# Mutating a minibinder against a DUF397 protein

The target was a DUF397 domain-containing protein from Actinomycetes.

Target sequence: MPRKSRKPRRLVADGRTYLWTLRHHHRAGASGRSEDCRETLTLYPQADGSGGPLRIVFAEAPGRYVPGGAPFGSGDVGFVRGGSLNLHEPGAVRALLDEALAGGRWPDDRRATEIDGWTLLEAASARHS

Starting minibinder: MSKYQRKIKLEYEDVLDKFGPYMTKDELKELRRLYLKAKKNKKYKGEWYRYAKKVVKRIQNEN

Backbone model:
């Protein structure tokens, strides 16, 4: 049996294929609690002539929930009071992709693009409902 | 304190820090009751977890 590896997942949207990954990062705080938690969704375009990957980052902040050892599973991001998404769901990933593209936030002439995911979350959560 | 007990304590404190200001008195009491139950016996972790999720969803949906 081969060793388990982090394998990108596939998303097909509007006839285009993307690979995507989700990664959690934090640093250990003084009390042993996770601090500066973030979830990063990375999409890799597969079409010829595409630009570089898109990174959508949800960094923990006041009023903005990212799991850091809480009872929610990885990928759960949201406003403490407001919309939320589970980033393991392909529909949530599609909604974020659609918002990024609709806003012109992922140009095809860059090596890589990073977006603050909180700027996409409200509209994306409405699409994914 | 065991690794499990430390983990569940940190999770409980994290939920309180983020969502505690929006919980009712009854929700705070029940969350603590279920946390202490789960701390004593890992088989109750799911019950505490489900309740915490329920309260968080209520808070998020009331905007």

All structures and changes in binding described here were computed by a model, and none was measured.

## Round 1: F19W and Q60I

The binder's Phe19, in helix 1, rested against target Tyr65 and Val80, while its Gln60, in helix 3, hydrogen-bonded to the target backbone at Phe79 and Gly82. The double mutant underperformed the start in silico and was dropped. It could not be docked reliably, so there were no new contacts to interpret. Crowding by tryptophan or loss of the glutamine amide could have been responsible.

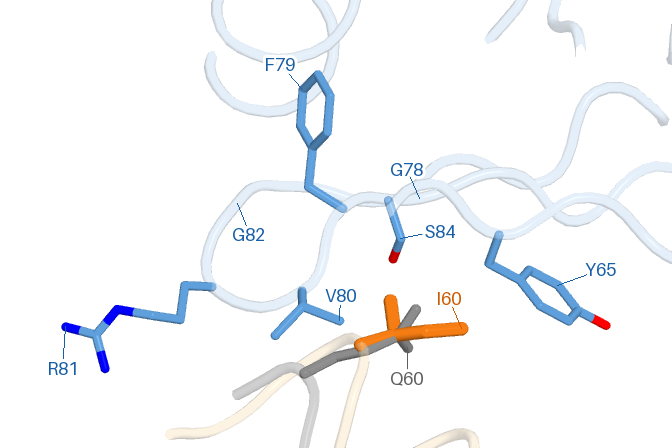
Q60I near target Tyr65, Phe79 and Gly82, with the old side chain gray, the new one orange and target residues blue. Dashes in these pictures mark polar contacts in a single prediction; the text follows the consensus of the predictions, so the two can differ.

## Round 2: Y22K

Tyr22, in the binder's first helix, lay against target Val80 and Arg81. With lysine there, computed binding went down, and the start remained the working design. No dependable binding geometry emerged. Lysine plausibly removed a useful flat surface while bringing positive charge close to Arg81.

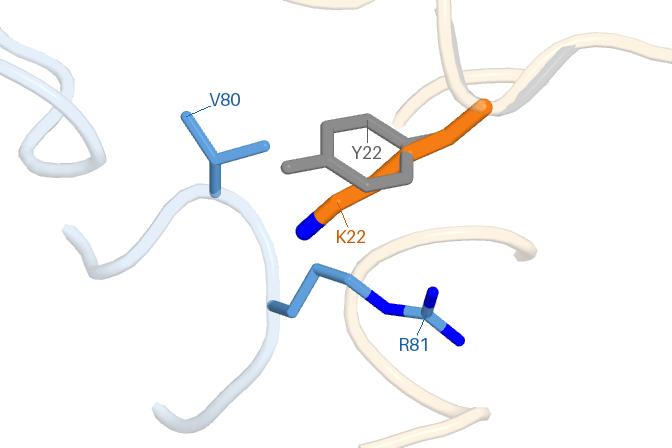
Y22K overlaid on the earlier design's pose, beside target Val80 and Arg81.

## Round 3: K53E

This mutation reversed the charge of the binder's Lys53, a helix 3 residue leaning on target Phe72. The calculation disfavored it, and lysine stayed. The variant's placement was uncertain, but glutamate's shorter hydrocarbon stretch and negative charge may have made it a poorer neighbor for an aromatic ring.

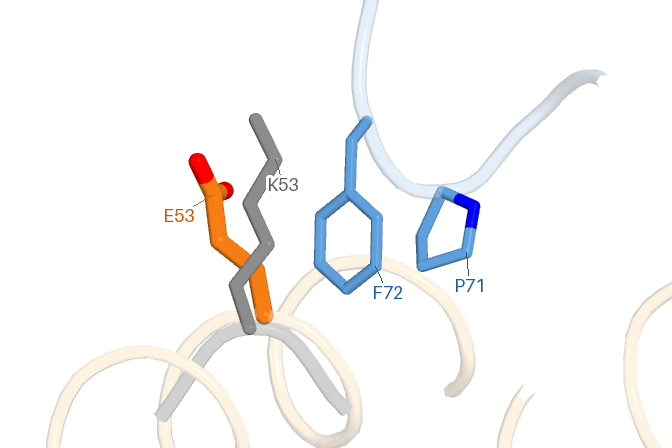
K53E with target Pro71 and Phe72.

## Round 4: E13W

Glu13, on binder helix 1, only grazed target Arg33. The tryptophan variant was predicted to bind worse and was set aside. The model found no convincing complex, and so marginal an original contact did not explain the loss.

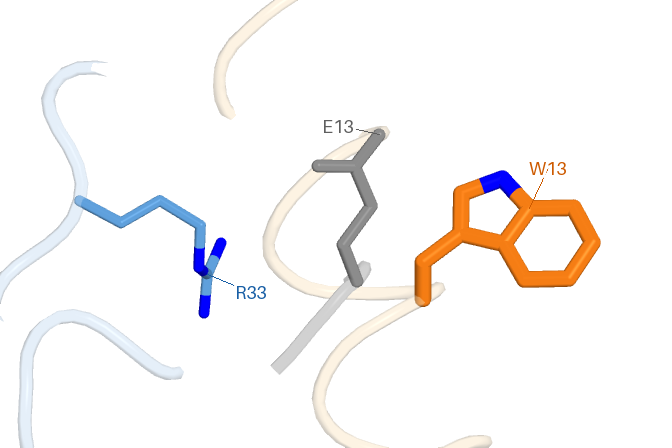
E13W next to target Arg33.

## Round 5: D14W

In helix 1, the binder's Asp14 formed a salt bridge with target Arg33 but also sat near the like charge of target Glu60. D14W outperformed the start in silico and became the working design.

Trp14 spread over target Tyr65, Gly69, Ala70 and Pro71. Elsewhere, binder Gln60 gained a hydrogen bond to Tyr65 and lost its backbone bond to target Gly82, and binder Asp17 lost its salt bridge to Arg33. Covering the loop with a broad ring and relieving the repulsion apparently outweighed the lost polar contacts.

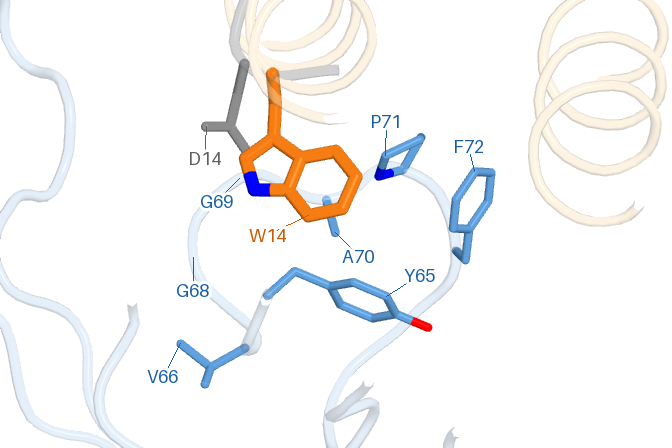
D14W among target Tyr65, Gly69, Ala70 and Pro71.

## Round 6: K53W and Q60S

Both mutations fell in binder helix 3, where Lys53 touched target Phe72 and Gln60 hydrogen-bonded to target Tyr65 and the Phe79 backbone. Computed binding fell sharply, and neither was kept. With no trustworthy complex, the cause stayed open: serine may have been too short to reach glutamine's partners, or tryptophan too bulky beside Phe72.

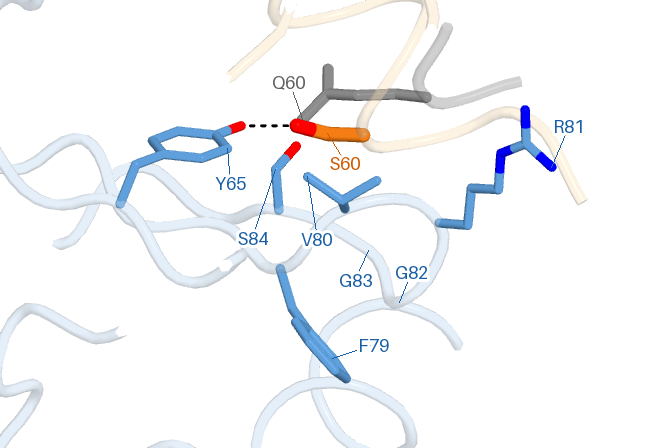
Q60S with target Tyr65, Phe79 and Val80.

## Round 7: L10D and F19S

Two hydrophobic residues of binder helix 1 became polar: Leu10, which lay along target Arg33, and Phe19, which met target Tyr65 and Val80. The pair was disfavored by the calculation and discarded. The model could not settle on a bound arrangement. Lost nonpolar contact was a reasonable explanation, though it could not be assigned to either site.

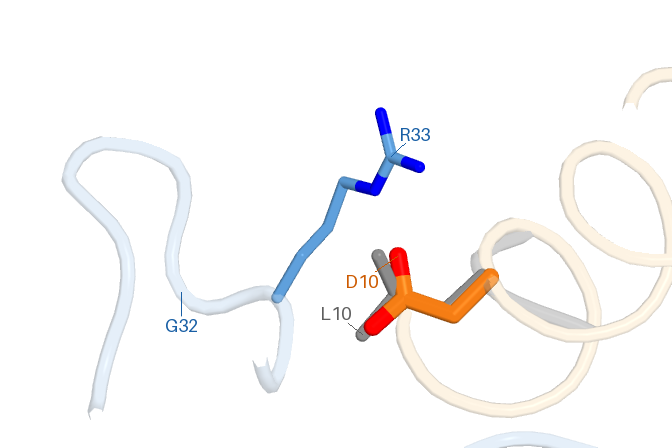
L10D superimposed on the earlier design's pose, near target Gly32 and Arg33.

## Round 8: E11V and Q60P

The binder's Glu11, in helix 1, contacted target Pro71, and its Gln60 still bonded to target Tyr65 and Phe79. This variant underperformed in silico, leaving the working design unchanged. Its position on the target was unresolved. Proline cannot donate hydrogen bonds and tends to disrupt helices, which made it a suspect, although valine is also a weak helix former.

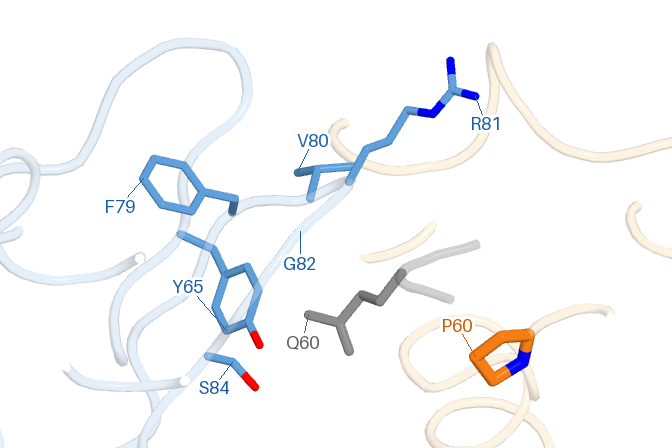
Q60P placed on the earlier design's pose, with target Tyr65, Phe79 and Gly82.

## Round 9: K18W and E62D

Lys18, in binder helix 1, made a salt bridge with target Glu60 and hydrogen bonds to the target backbone at Ala61 and Arg64. Glu62, in the binder's terminal loop, just brushed target Arg81. Computed binding went up, and both mutations were carried forward.

Trp18 lay across target Glu60, Ala61, Gly63, Arg64, Tyr65 and Val80, whereas Asp62 remained peripheral. Binder Gln60 recovered its backbone bond to target Gly82, while Leu10 and Trp14 lost touch with target Arg33 and Gly69, respectively. The wide indole contact seemed the likelier source of the gain, but K18W was not tested alone.

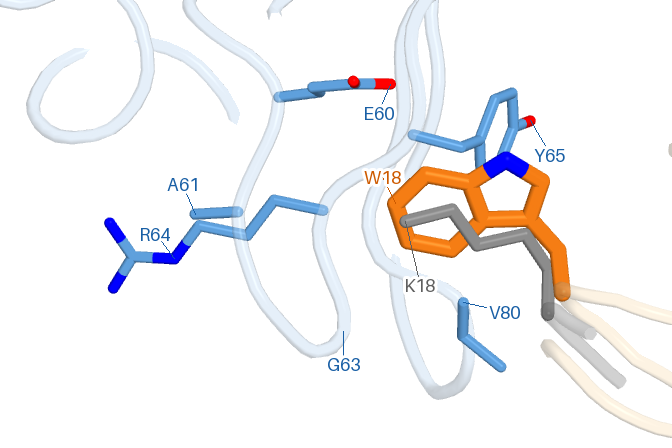
K18W surrounded by target Glu60, Ala61, Arg64, Tyr65 and Val80.

## Round 10: E13R and I59L

By now the binder's Glu13 formed a salt bridge with target Arg33, and its Ile59, in helix 3, skimmed target Val80 and Arg81. Predicted binding was essentially unchanged, so the pair was not adopted.

Arg13 put a like charge near Arg33, while the Leu59 backbone hydrogen-bonded to Arg81 and binder Trp14 regained target Gly69. These effects may have cancelled, or each may have mattered little.

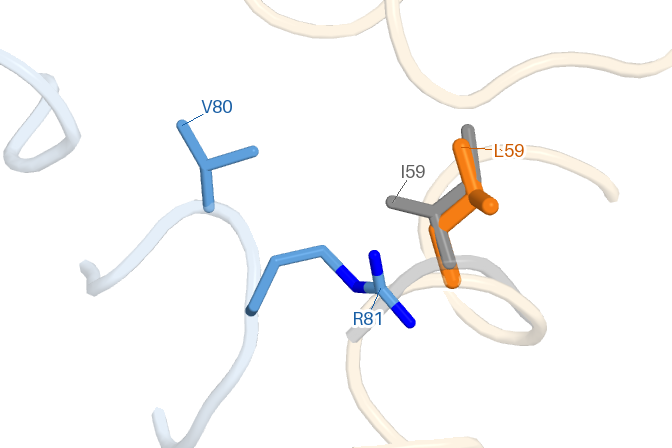
I59L beside target Val80 and Arg81.

## Round 11: E13Y and Q60M

These mutations replaced binder Glu13, paired with target Arg33, and binder Gln60, bonded to target Tyr65, Phe79 and Gly82. The calculation strongly disfavored the result, and it was dropped. No reliable docking was obtained. Methionine approximates glutamine's size but lacks its amide, and a large aromatic at position 13 had already fared poorly, so either could have contributed.

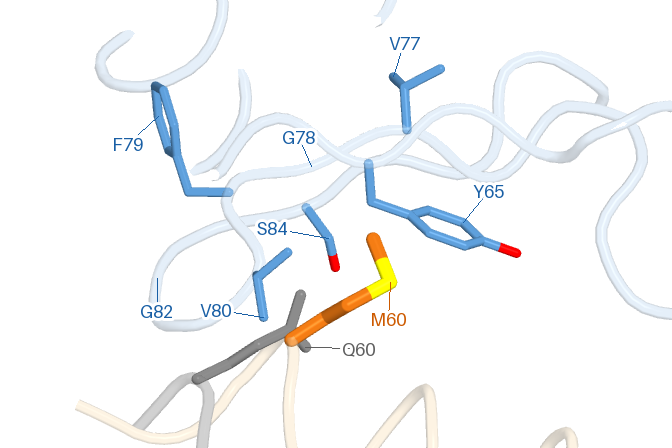
Q60M with target Tyr65, Phe79, Val80 and Gly82.

## Round 12: E13H and K53R

The binder's Glu13, salt-bridged to target Arg33, became histidine, and its Lys53, against target Phe72, became arginine. This combination was predicted to bind better and took over as the working design.

His13 had no persistent target contact, Arg53 stayed on Phe72, and binder Trp14 again reached target Gly69. Arginine's flat guanidinium group may have suited the aromatic ring better, but the contacts did not clearly account for the gain.

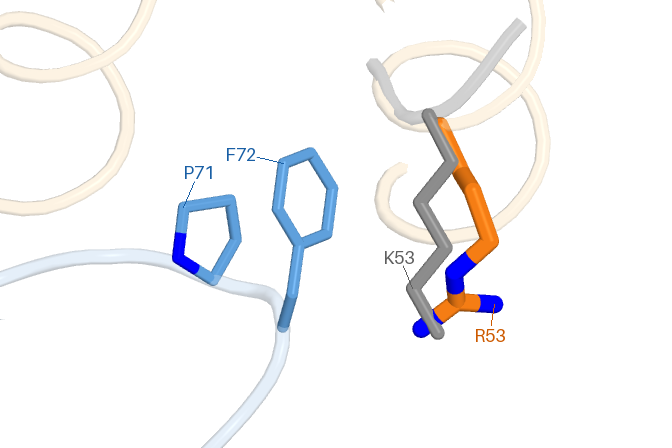
K53R alongside target Pro71 and Phe72.

## Round 13: W18Y and A52L

Binder Trp18 covered the target patch around Glu60, Tyr65 and Val80, while binder Ala52, in helix 3, hardly reached target Phe72. The variant underperformed by a wide margin in silico and was rejected.

Tyr18 hydrogen-bonded to Glu60 and kept Tyr65 and Val80, but gave up target Ala61, Gly63 and Arg64. Leu52 met target Pro71, which binder Val15 no longer touched, and Trp14 lost target Gly69. The smaller ring may have covered too little, or leucine may have disturbed the fit against the loop.

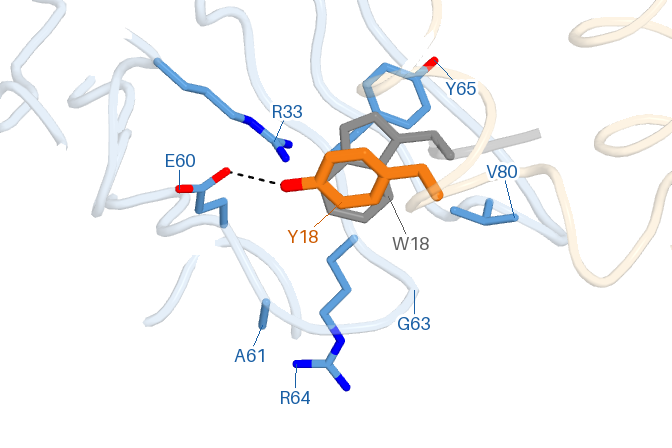
W18Y with target Glu60, Ala61, Arg64, Tyr65 and Val80.

## Round 14: E11S and Q60H

The binder's Glu11 sat against target Ala70 and Pro71, and its Gln60 hydrogen-bonded to target Tyr65 and the Phe79 backbone. Computed binding dropped steeply, so both original residues stayed.

Ser11 kept only Pro71. His60 bonded to Tyr65 and the target backbone at Phe79, Val80 and Gly82, and binder Trp14 picked up target Gly68. These contacts did not explain so large a loss, a reminder that extra modelled hydrogen bonds need not improve a design.

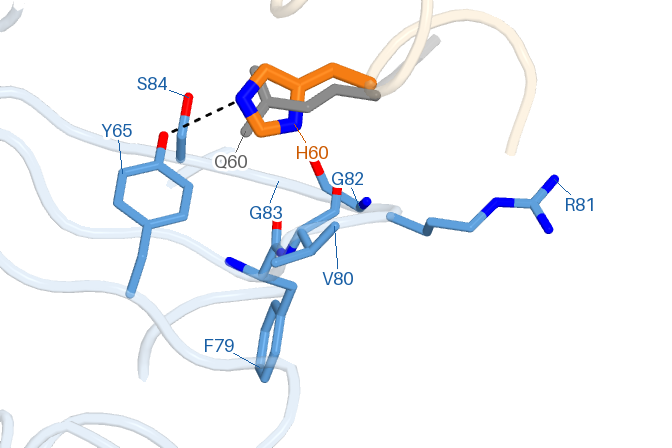
Q60H near target Tyr65, Phe79, Val80 and Gly82.

## Round 15: W48F and V56I

In binder helix 3, Trp48 had no lasting contact with the target, and Val56 touched target Phe72. The calculation favored the double mutant, which became the working design.

Phe48 likewise made no steady contact, and Ile56 remained against Phe72. Binder Glu11 shifted from target Pro71 to Phe72, hydrogen-bonding to its backbone. His13 gained a hydrogen bond to target Arg33, while Trp14 left target Gly69 and Ala70. Isoleucine's extra carbon may have improved the fit around Phe72, though an indirect effect of Phe48 was also possible.

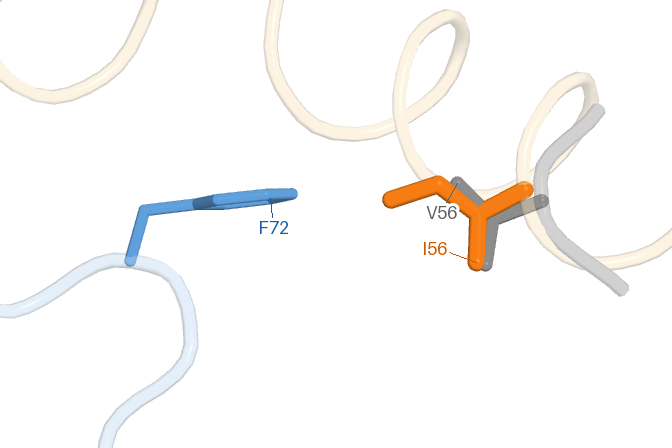
V56I against target Phe72.

## Round 16: W18K and Y22D

Charged residues replaced two binder aromatics: Trp18, on target Glu60, Ala61, Arg64 and Tyr65, and Tyr22, on target Val80 and Arg81. The variant was predicted to bind far worse and was discarded. It yielded no credible complex. Losing both rings probably stripped away important surface contact, consistent with rounds 2 and 9.

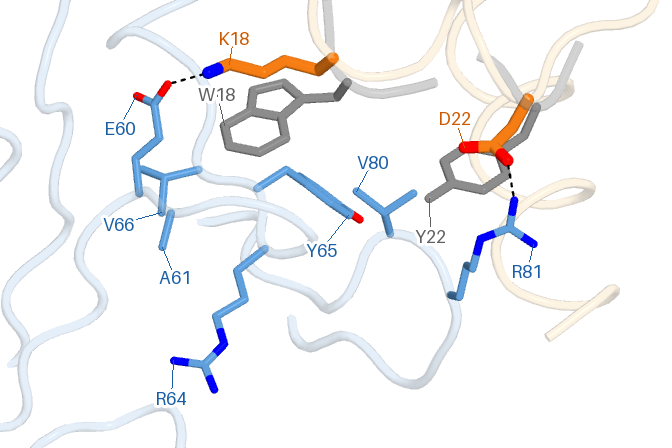
W18K and Y22D with target Glu60, Arg64, Tyr65, Val80 and Arg81.

## Round 17: R53K

Binder Arg53 now both contacted target Phe72 and formed a salt bridge with target Asp76. Reverting it alone lowered computed binding, and arginine was retained.

Lys53 kept Phe72 but lacked the salt bridge. Binder Glu11 slipped from Phe72 back to target Pro71, and Trp14 traded a hydrogen bond to the target's Val66 backbone for contact with Gly69 and Ala70. Positive charge alone seemed insufficient, with arginine's reach probably letting it engage both the ring and the carboxylate.

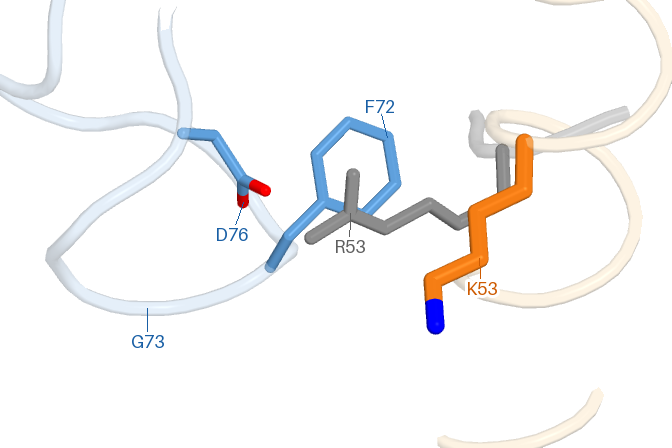
R53K with target Phe72, Gly73 and Asp76.

## Round 18: D62N

Asp62, in the binder's terminal loop, made only glancing contact with target Arg81. Asparagine left computed binding about level and was not adopted. Its backbone hydrogen-bonded to Arg81, but a bond at this presumably flexible edge seemed to count for little.

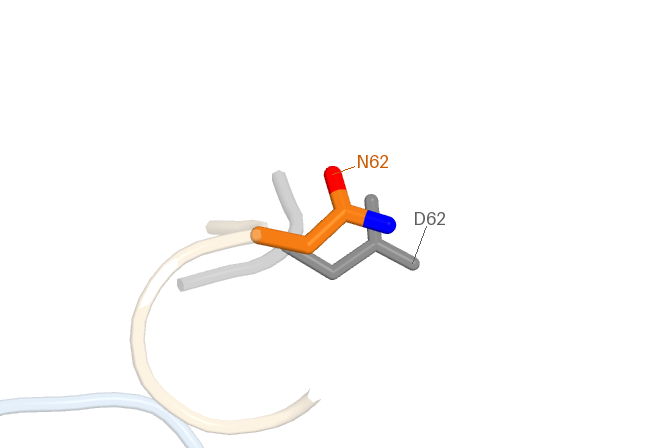
D62N, with no target residue near enough to be drawn.

## The final design and what this target wants

The best design came from round 15 and carried E13H, D14W, K18W, W48F, K53R, V56I and E62D. It was predicted to bind far better than the start, and its interface was modelled with confidence.

Final sequence: MSKYQRKIKLEYHWVLDWFGPYMTKDELKELRRLYLKAKKNKKYKGEFYRYARKVIKRIQNDN

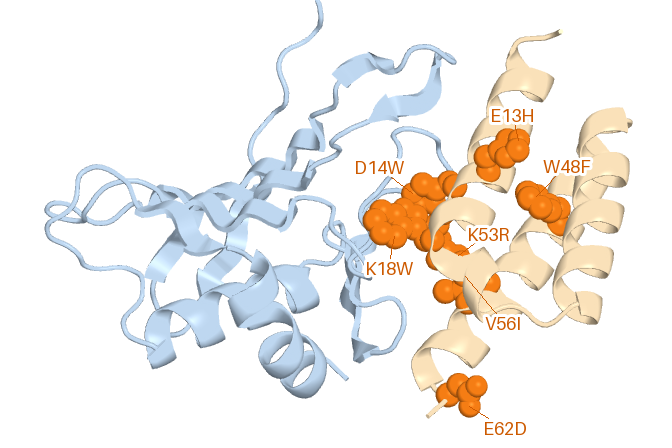
The whole final complex, with the target pale blue, the binder pale orange and side chains that differ from the start as orange spheres.

On binder helix 1, the predictions favored broad aromatic surfaces around target Tyr65 and Val80: tryptophans at 14 and 18, together with Phe19 and Tyr22. Single mutations supported Trp14 and Tyr22, while the evidence for the other two came from pairs. Binder Leu10, His13 and Asp17 flanked target Arg33.

On helix 3, they favored enclosing target Phe72 with Tyr49, a small Ala52, an aliphatic Ile56 and Arg53, which also reached target Asp76. Binder Gln60 supplied hydrogen bonds to target Tyr65 and the Phe79 backbone. Every variant that replaced it was disfavored, although each carried a second mutation.

The changes tried at binder positions 59 and 62 appeared to matter little. The predictions argued against shrinking or charging the helix 1 aromatics, placing tryptophan or tyrosine at 13, putting an acid at 53, or giving up glutamine at 60.